Side-chain replacements in a minibinder against an OmpA family protein

The site on this OmpA family protein from Cocleimonas asks a binder to handle two kinds of chemistry at once. Hydrophobic side chains on its β-strands and an adjoining helix offer a surface to bury, while nearby arginines and glutamates need polar partners or access to water. The binder is a helical miniprotein of 63 residues.

Target sequence (possibly one domain of the protein): MNKTLLSTTLSVILLSGVSTAHANDFYFAANGMHAEYGDDFDEAGFNVAVGKYIGSGKHVSLELGYTDFGDTAISQGGIEREFEATAIQFSAVGYVPLTPRAGIYGRVGAERIRTEVSSNNVRVRVEETNPFVGVGGYYNVTENIDVRIEYQRHEQLDEYFDSYNAGLTVDTL

Starting binder: SFEEFAKELVAYFNKVVDIFEKLYNLDPDEDEELREKLAEDLADAIFELFDFITEIEDELENQ

Predicted structure:
């Protein structure tokens, strides 16, 4: 439910009258994600974001994103608990071209992860805001479309966890 | 209303972008004190953006 509102809002930012539209200044990003929590748990999730290039030459961009890390259920002491984690994210991305169509990039950002734990119809919510980092590669498939792969490291509840991301960006016109 | 939400969200987003652009364009050799202030302002602006979004999420969930 909140995911639809946030997705619509990111689209509105993209189209809003606050930014004078240069087609190459903004992009939309979407990624599939695999998150790993230590050795014991992994989850499938996704990320959507709107990005804006800063300056000229597409060397740096800023992204506002929404991530769904997925949900999992575990049984502990005969009680089943469900964990759901989502995040809002803001990050800066720096690009290093290696060829005319391909390169690598790094990411540093902040994210607020909201974890909800459910047991016996009782829901408890925990929110933390932490830094996160990423490294990845991009390949320019068409004039306006890149594909990306990216490894990210996150923190929640004083633990680190990793995500592996693949997806695309679409430049706006 | 949705229109008010969108205007406020864009304002928060643009504030963060504006501060980042100042940092990105700052001469690293001349303005260390200003750089530190802008970095603090950037962090504050990011937290304000996150606070705004999560407040709206909480309001929608309490209906």
């Amino acid at each position: 439910m909140n995911k639809t509102l946030l997705s619509t809002t990111l689209s509105v930012i993209l189209l809003s009258g606050v930014s004078t539209a240069h087609a190459n200044d903004f992009y939309f990003a979407a990624n599939g994600m695999h998150a790993e929590y230590g050795d014991d748990f992994d989850e499938a999730g996704f990320n959507v974001a709107v990005g804006k290039y800063i300056g000229s030459g597409k060397h740096v961009s800023l992204e506002l994103g929404y991530t769904d890390f997925g949900d999992t259920a575990i049984s502990q002491g005969g009680i089943e608990r469900e964990f759901e984690a989502t995040a809002i994210q803001f990050s800066a991305v720096g690009y290093v071209p290696l060829t005319p169509r391909a390169g690598i990039y790094g990411r540093v950002g902040a994210e607020r992860i909201r974890t909800e734990v459910s047991s016996n119809n009782v829901r408890v919510r925990v929110e933390e805001t932490n830094p996160f980092v990423g490294v990845g590669g991009y390949y320019n498939v068409t004039e306006n479309i890149d594909v990306r792969i990216e490894y990210q490291r996150h923190e929640q509840l004083d633990e680190y966890f990793d995500s592996y991301n693949a997806g695309l960006t679409v430049d706006t016109l | 209303s949705f229109e008010e939400f969108a205007k406020e969200l864009v304002a928060y987003f643009n504030k963060v972008v504006d501060i980042f652009e100042k940092l990105y364009n700052l001469d690293p050799d001349e303005d260390e004190e200003l750089r530190e202030k802008l970095a603090e302002d950037l962090a504050d602006a990011i937290f304000e953006l996150f606070d705004f979004i999560t407040e709206i999420e909480d309001e929608l969930e309490n209906q």

In the starting model, binder helix 1 lies along the hydrophobic surface, and helix 2 runs from it toward the charged patch. All structures and outcomes are computed, with the effect of each change inferred from a predicted complex and never measured. Each step modifies the parent, meaning the best design so far.

Step 1. F50L shrinks an aromatic residue in binder helix 2 that lies across target I88, Q89, F90, A110, E111, R112 and T129. The variant is predicted to bind much more weakly, and the parent stays. No reliable pose emerges. Leucine is still hydrophobic, but it probably cannot span neighbouring strands as a broad, flat ring does.

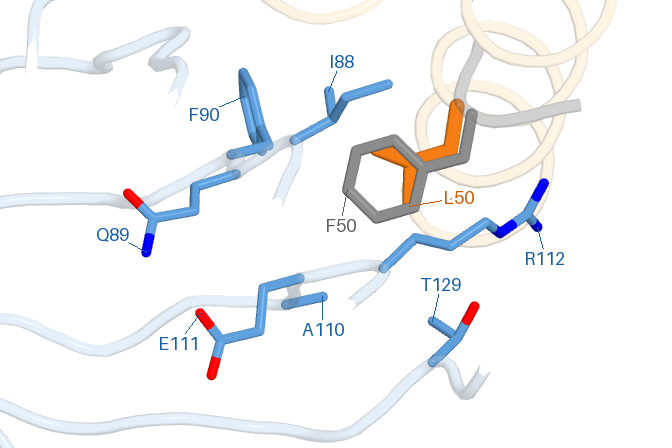
F50L beside target I88, F90, A110, R112 and T129, with the old side chain gray, the new one orange and target residues blue. These views use one predicted model apiece and draw its polar contacts as dashes; only those that persist from model to model count as bonds in the text.

Step 2. E21L+F50A changes a helix 1 glutamate that rests against target loop residue I54, along with the same helix 2 ring. The modelled interaction gets far weaker, and neither replacement is kept. The binder has no dependable placement. Given step 1, cutting the ring to a methyl group could be enough to explain this, so the effect of E21L remains unknown.

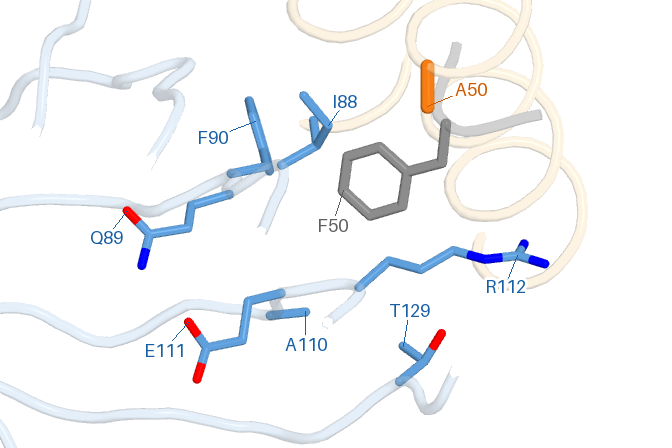
F50A with target I88, F90, A110, R112 and T129.

Step 3. E57T replaces a helix 2 glutamate that forms a salt bridge with target R114. Predicted binding is weaker, so the parent is retained. The pose is too uncertain to assign contacts. Threonine is short, and its β-branch suits a helix poorly, so lost reach or local strain may matter as much as the missing charge.

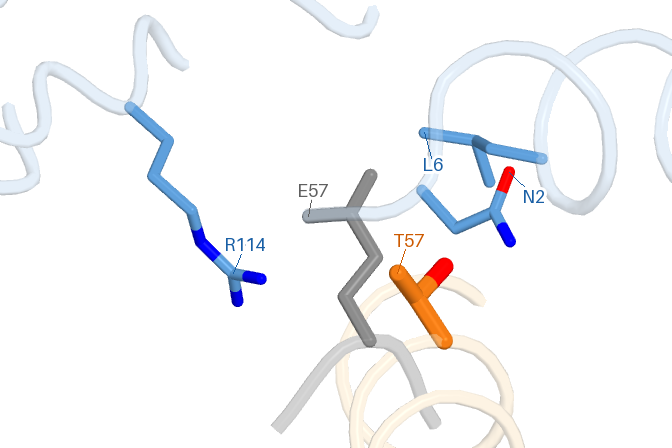
E57T near target N2, L6 and R114.

Step 4. E57Q exchanges that same partner of target R114 for a neutral amide of similar length. This design is predicted to bind more tightly and becomes the parent. Q57 packs against target L10 and R114 and hydrogen-bonds to T86. In helix 1, binder F2, V10 and F13 gain contacts with target S16, A21 and F26, respectively. Taken with step 3, this suggests that a long polar side chain matters more here than a negative charge.

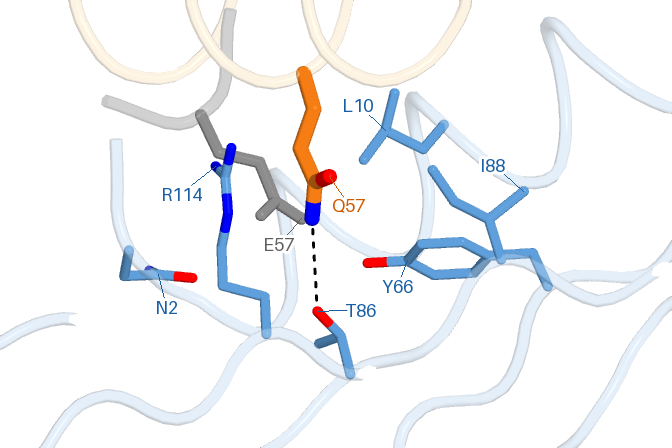
E57Q among target L10, Y66, T86, I88 and R114.

Step 5. F2W+I53P alters binder F2, which touches I13 and S16 on the target helix, and binder I53, which sits on target L64 and I88. The modelled interaction weakens sharply, and the pair is discarded. The complex has no trustworthy pose. Proline is the likelier cause, since it lacks the backbone NH needed within helix 2, but the two replacements are not separated.

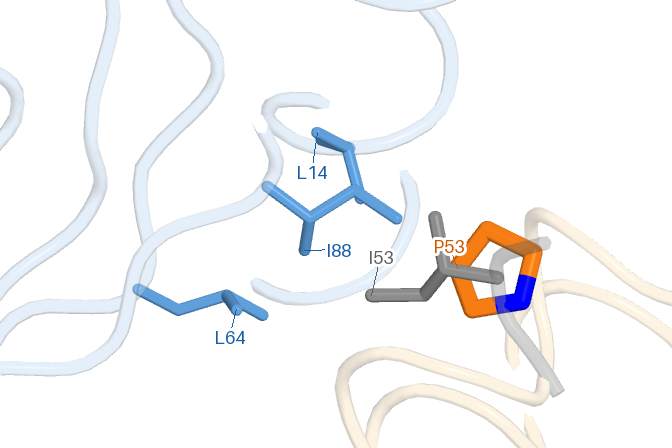
I53P, with the variant laid onto the earlier design's pose, near target L14, L64 and I88.

Step 6. F50H puts a smaller, polar ring in place of the phenylalanine covering the target strands around I88, F90 and R112. Binding is predicted to be much weaker, leaving the parent unchanged. Again the binder finds no convincing position. A flat ring alone appears insufficient, as histidine offers less hydrophobic surface and is costlier to remove from water.

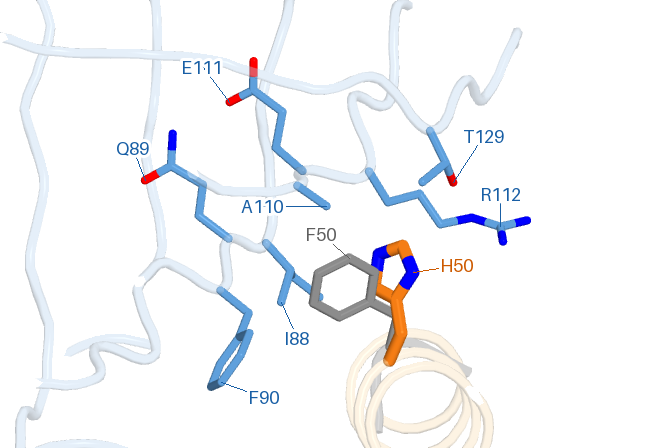
F50H facing target I88, F90, A110, R112 and T129.

Step 7. I53V trims one carbon from the binder residue resting on target L64 and I88. The modelled interaction gets stronger, and V53 is carried forward with Q57. Valine keeps the I88 contact, while binder L9 now reaches target L64 and binder I56 meets target L10. Binder V17 loses target K52, and Q57 loses its hydrogen bond to target T86. The smaller side chain may let the surrounding hydrophobic residues settle more closely.

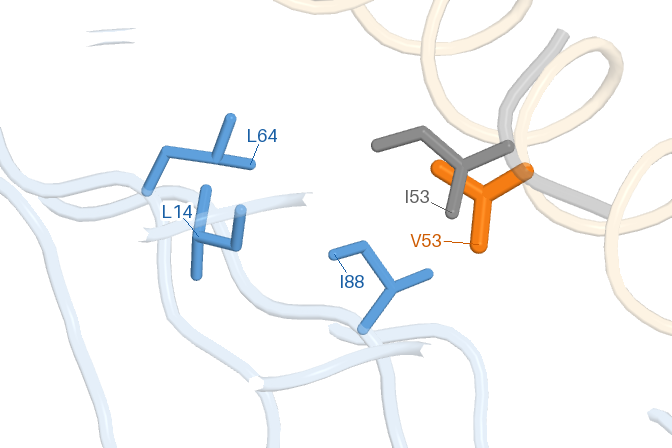
I53V with target L14, L64 and I88.

Step 8. F20P replaces a helix 1 ring that packs against target L62 and A92. The variant is predicted to bind far more weakly and is dropped. P20 touches only L62. Despite a few new contacts nearby, binder F13 loses target F90 and binder Y24 loses target V60. Both the missing aromatic bulk and a distorted helix are plausible causes.

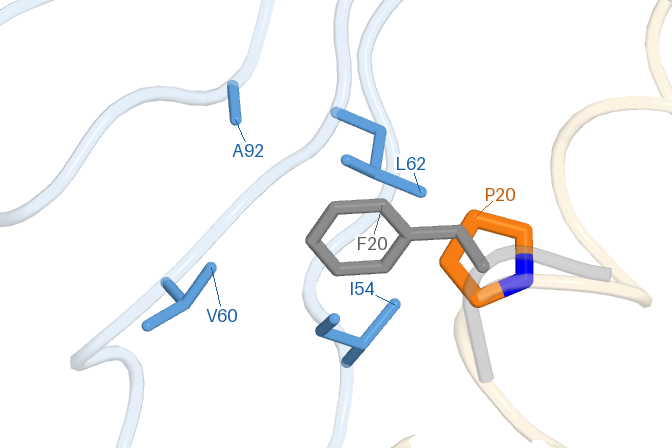
F20P near target I54, V60, L62 and A92.

Step 9. A6Q lengthens a small helix 1 residue that touches target I13. Predicted affinity falls, and alanine stays. Q6 makes no consistent contact with the target. A methyl group probably fits against this hydrophobic part of the target helix better than a long polar side chain.

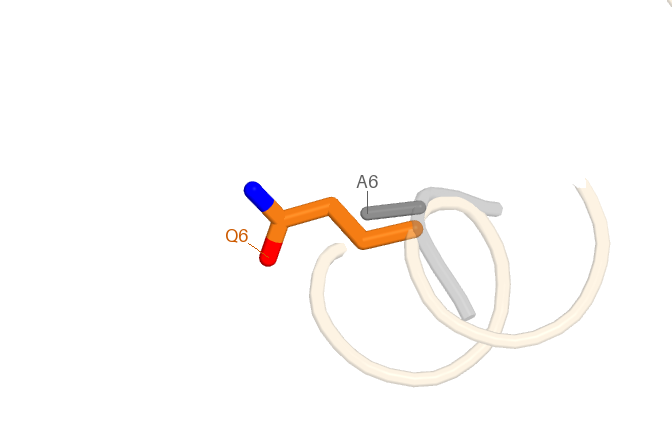
A6Q, with the old binder laid onto the new pose and no target residue close enough to be drawn.

Step 10. E21M makes the binder glutamate beside target I54 hydrophobic. The modelled interaction becomes much weaker, so the parent stands. M21 still packs on I54, while on the other helix binder T54 loses its hydrogen bond to target R112. The local contacts do not explain so large a drop, although the distant loss hints at a shifted pose.

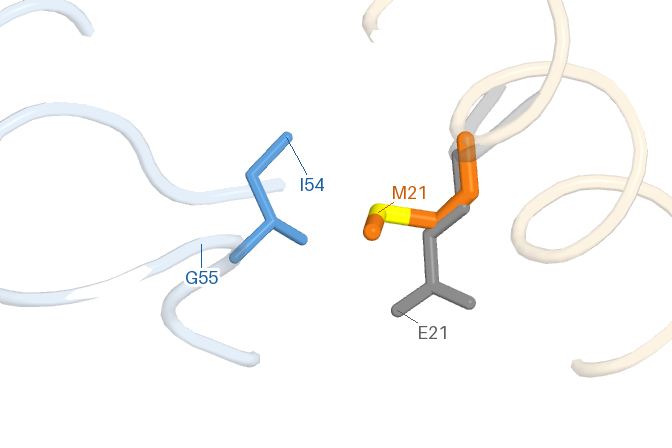
E21M beside target I54 and G55.

Step 11. D51E adds a methylene to the helix 2 aspartate that pairs with target R112. The design is predicted to bind much more weakly and is set aside. The salt bridge survives, binder F47 loses target T129, and binder F13 gains target L62. The longer side chain may hold the arginine only by displacing this part of the helix, but these small changes hardly account for the size of the effect.

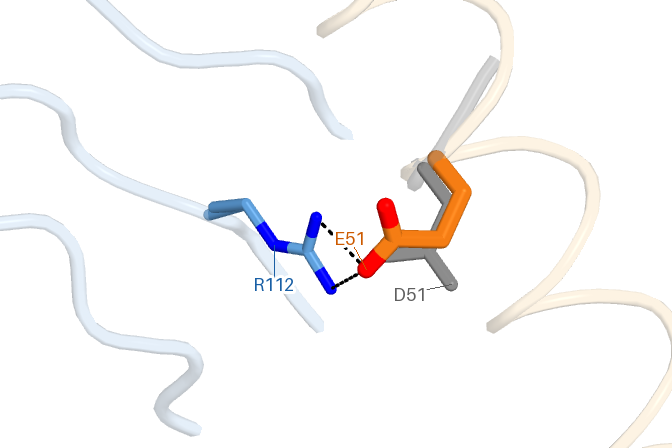
D51E with target R112.

Step 12. F50L is now made in the parent carrying V53 and Q57, where the ring still spans target I88 to F90, A110 to R112, and T129. Predicted binding again weakens greatly, and F50 is retained. This time a pose is available, in which L50 touches only I88. Binder L49 picks up target F90, binder F13 reaches target K52, and Q57 regains its hydrogen bond to target T86. These gains apparently cannot offset the lost coverage.

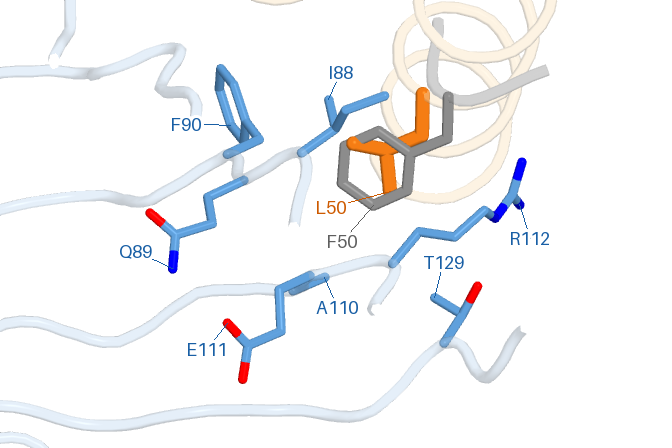
F50L with target I88, F90, A110, R112 and T129.

Step 13. F2L changes the ring near the binder's N-terminus, which in this parent touches target T9 and I13. The modelled interaction is essentially unchanged, and the parent is kept. L2 holds on to I13 but not T9, suggesting that a smaller hydrophobic side chain suffices at this edge of the interface.

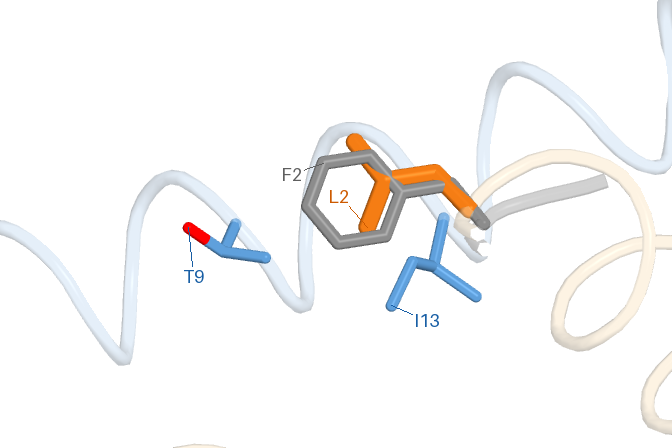
F2L next to target T9 and I13.

Step 14. I46V+F50L shortens binder I46, which packs on target F90, together with the ring covering the strands around target I88 and R112. The pair is predicted to bind more weakly and is not adopted. V46 keeps F90, and L50 again reaches only I88. Binder V17, L49 and V53 gain target K52, F90 and L64, respectively, while binder F20 loses target A92. The drop is milder than with F50L alone, so V46 may allow some compensating repacking.

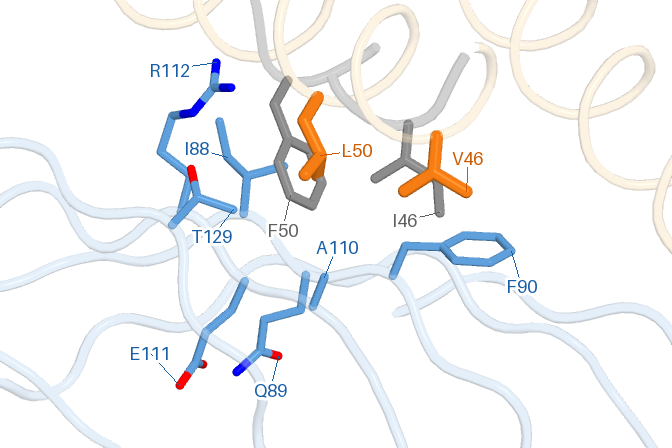
I46V+F50L with target I88, F90, A110, R112 and T129.

Step 15. F5W+Q57E enlarges a helix 1 ring touching target I13 and restores the charge at binder position 57, where glutamine packs on target L10 and R114. The modelled interaction strengthens, and both replacements enter the parent. W5 remains on I13. E57 keeps glutamine's packing and adds a salt bridge to R114 and a hydrogen bond to target Y66, though it and binder D58 lie near the like-charged target E127. The backbone of binder F50 gains a hydrogen bond to target R112, while binder L60 leaves target L10. The larger ring, the added polar contacts or both could be responsible.

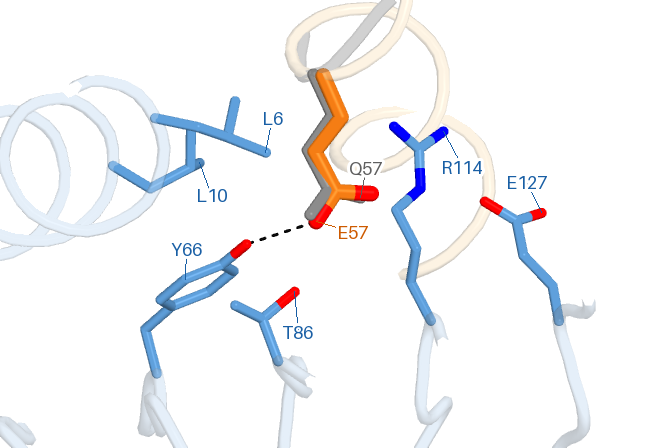
Q57E among target L10, Y66, T86, R114 and E127.

Step 16. L42Y+F47D changes binder L42, which has no persistent target contact, and binder F47, which packs on target T129. Predicted binding stays about level, so the parent remains. Y42 reaches target F90, D47 forms a salt bridge with target R112, and binder F20 gains target V60. Against this, binder V10 and F13 lose target V18 and V50, and the backbone hydrogen bond from binder F50 disappears. The gains and losses may simply cancel.

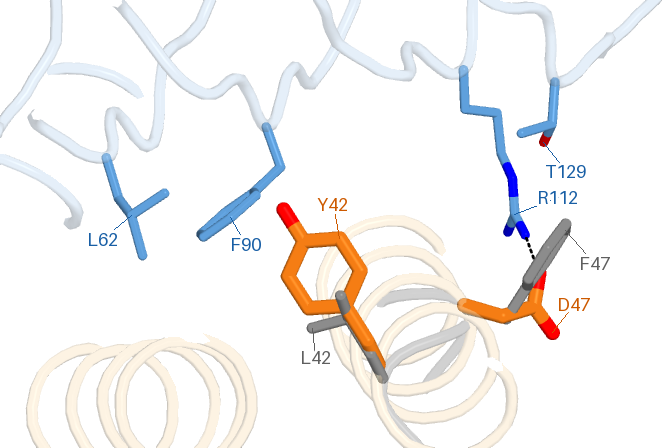
L42Y+F47D with target L62, F90, R112 and T129.

The best design comes from step 15. It has a confidently modelled interface and is predicted to bind much more tightly than the start. Because position 57 returns to glutamate, its only net replacements are F5W+I53V.

Final binder: SFEEWAKELVAYFNKVVDIFEKLYNLDPDEDEELREKLAEDLADAIFELFDFVTEIEDELENQ

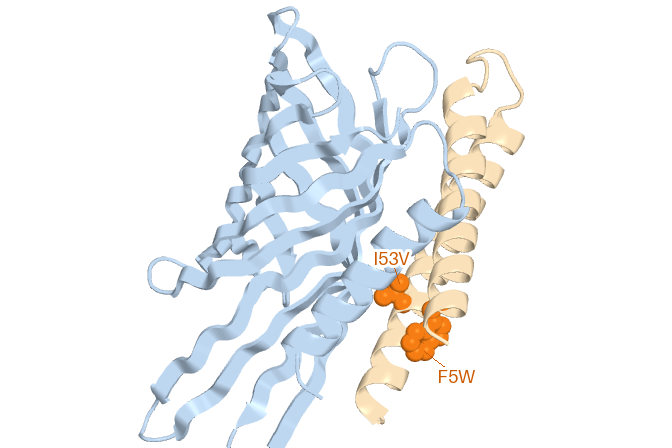
The whole final complex, with the target pale blue, the binder pale orange and the side chains that differ from the start as orange spheres.

For this target, the predictions favor a broad hydrophobic ring at binder position 50, lying across the strands that carry target I88, F90 and R112. Phenylalanine outperforms both leucine and histidine there, and valine is preferred to isoleucine at nearby position 53. On helix 1, the favored design places F13 and F20 on the target strands and keeps a small A6 with an aromatic residue at position 5 against target I13. Position 2 accepts phenylalanine or leucine.

At the charged patch, the predictions favor a short aspartate at binder position 51 for target R112 and a long polar residue, glutamate or glutamine, at position 57 for target R114. Binder D58 and E61 also pair with target R114 and R125, although neither is varied. The models argue against proline within the helices, threonine at 57, glutamine at 6, and two changes that look harmless on chemistry alone, E21M and D51E.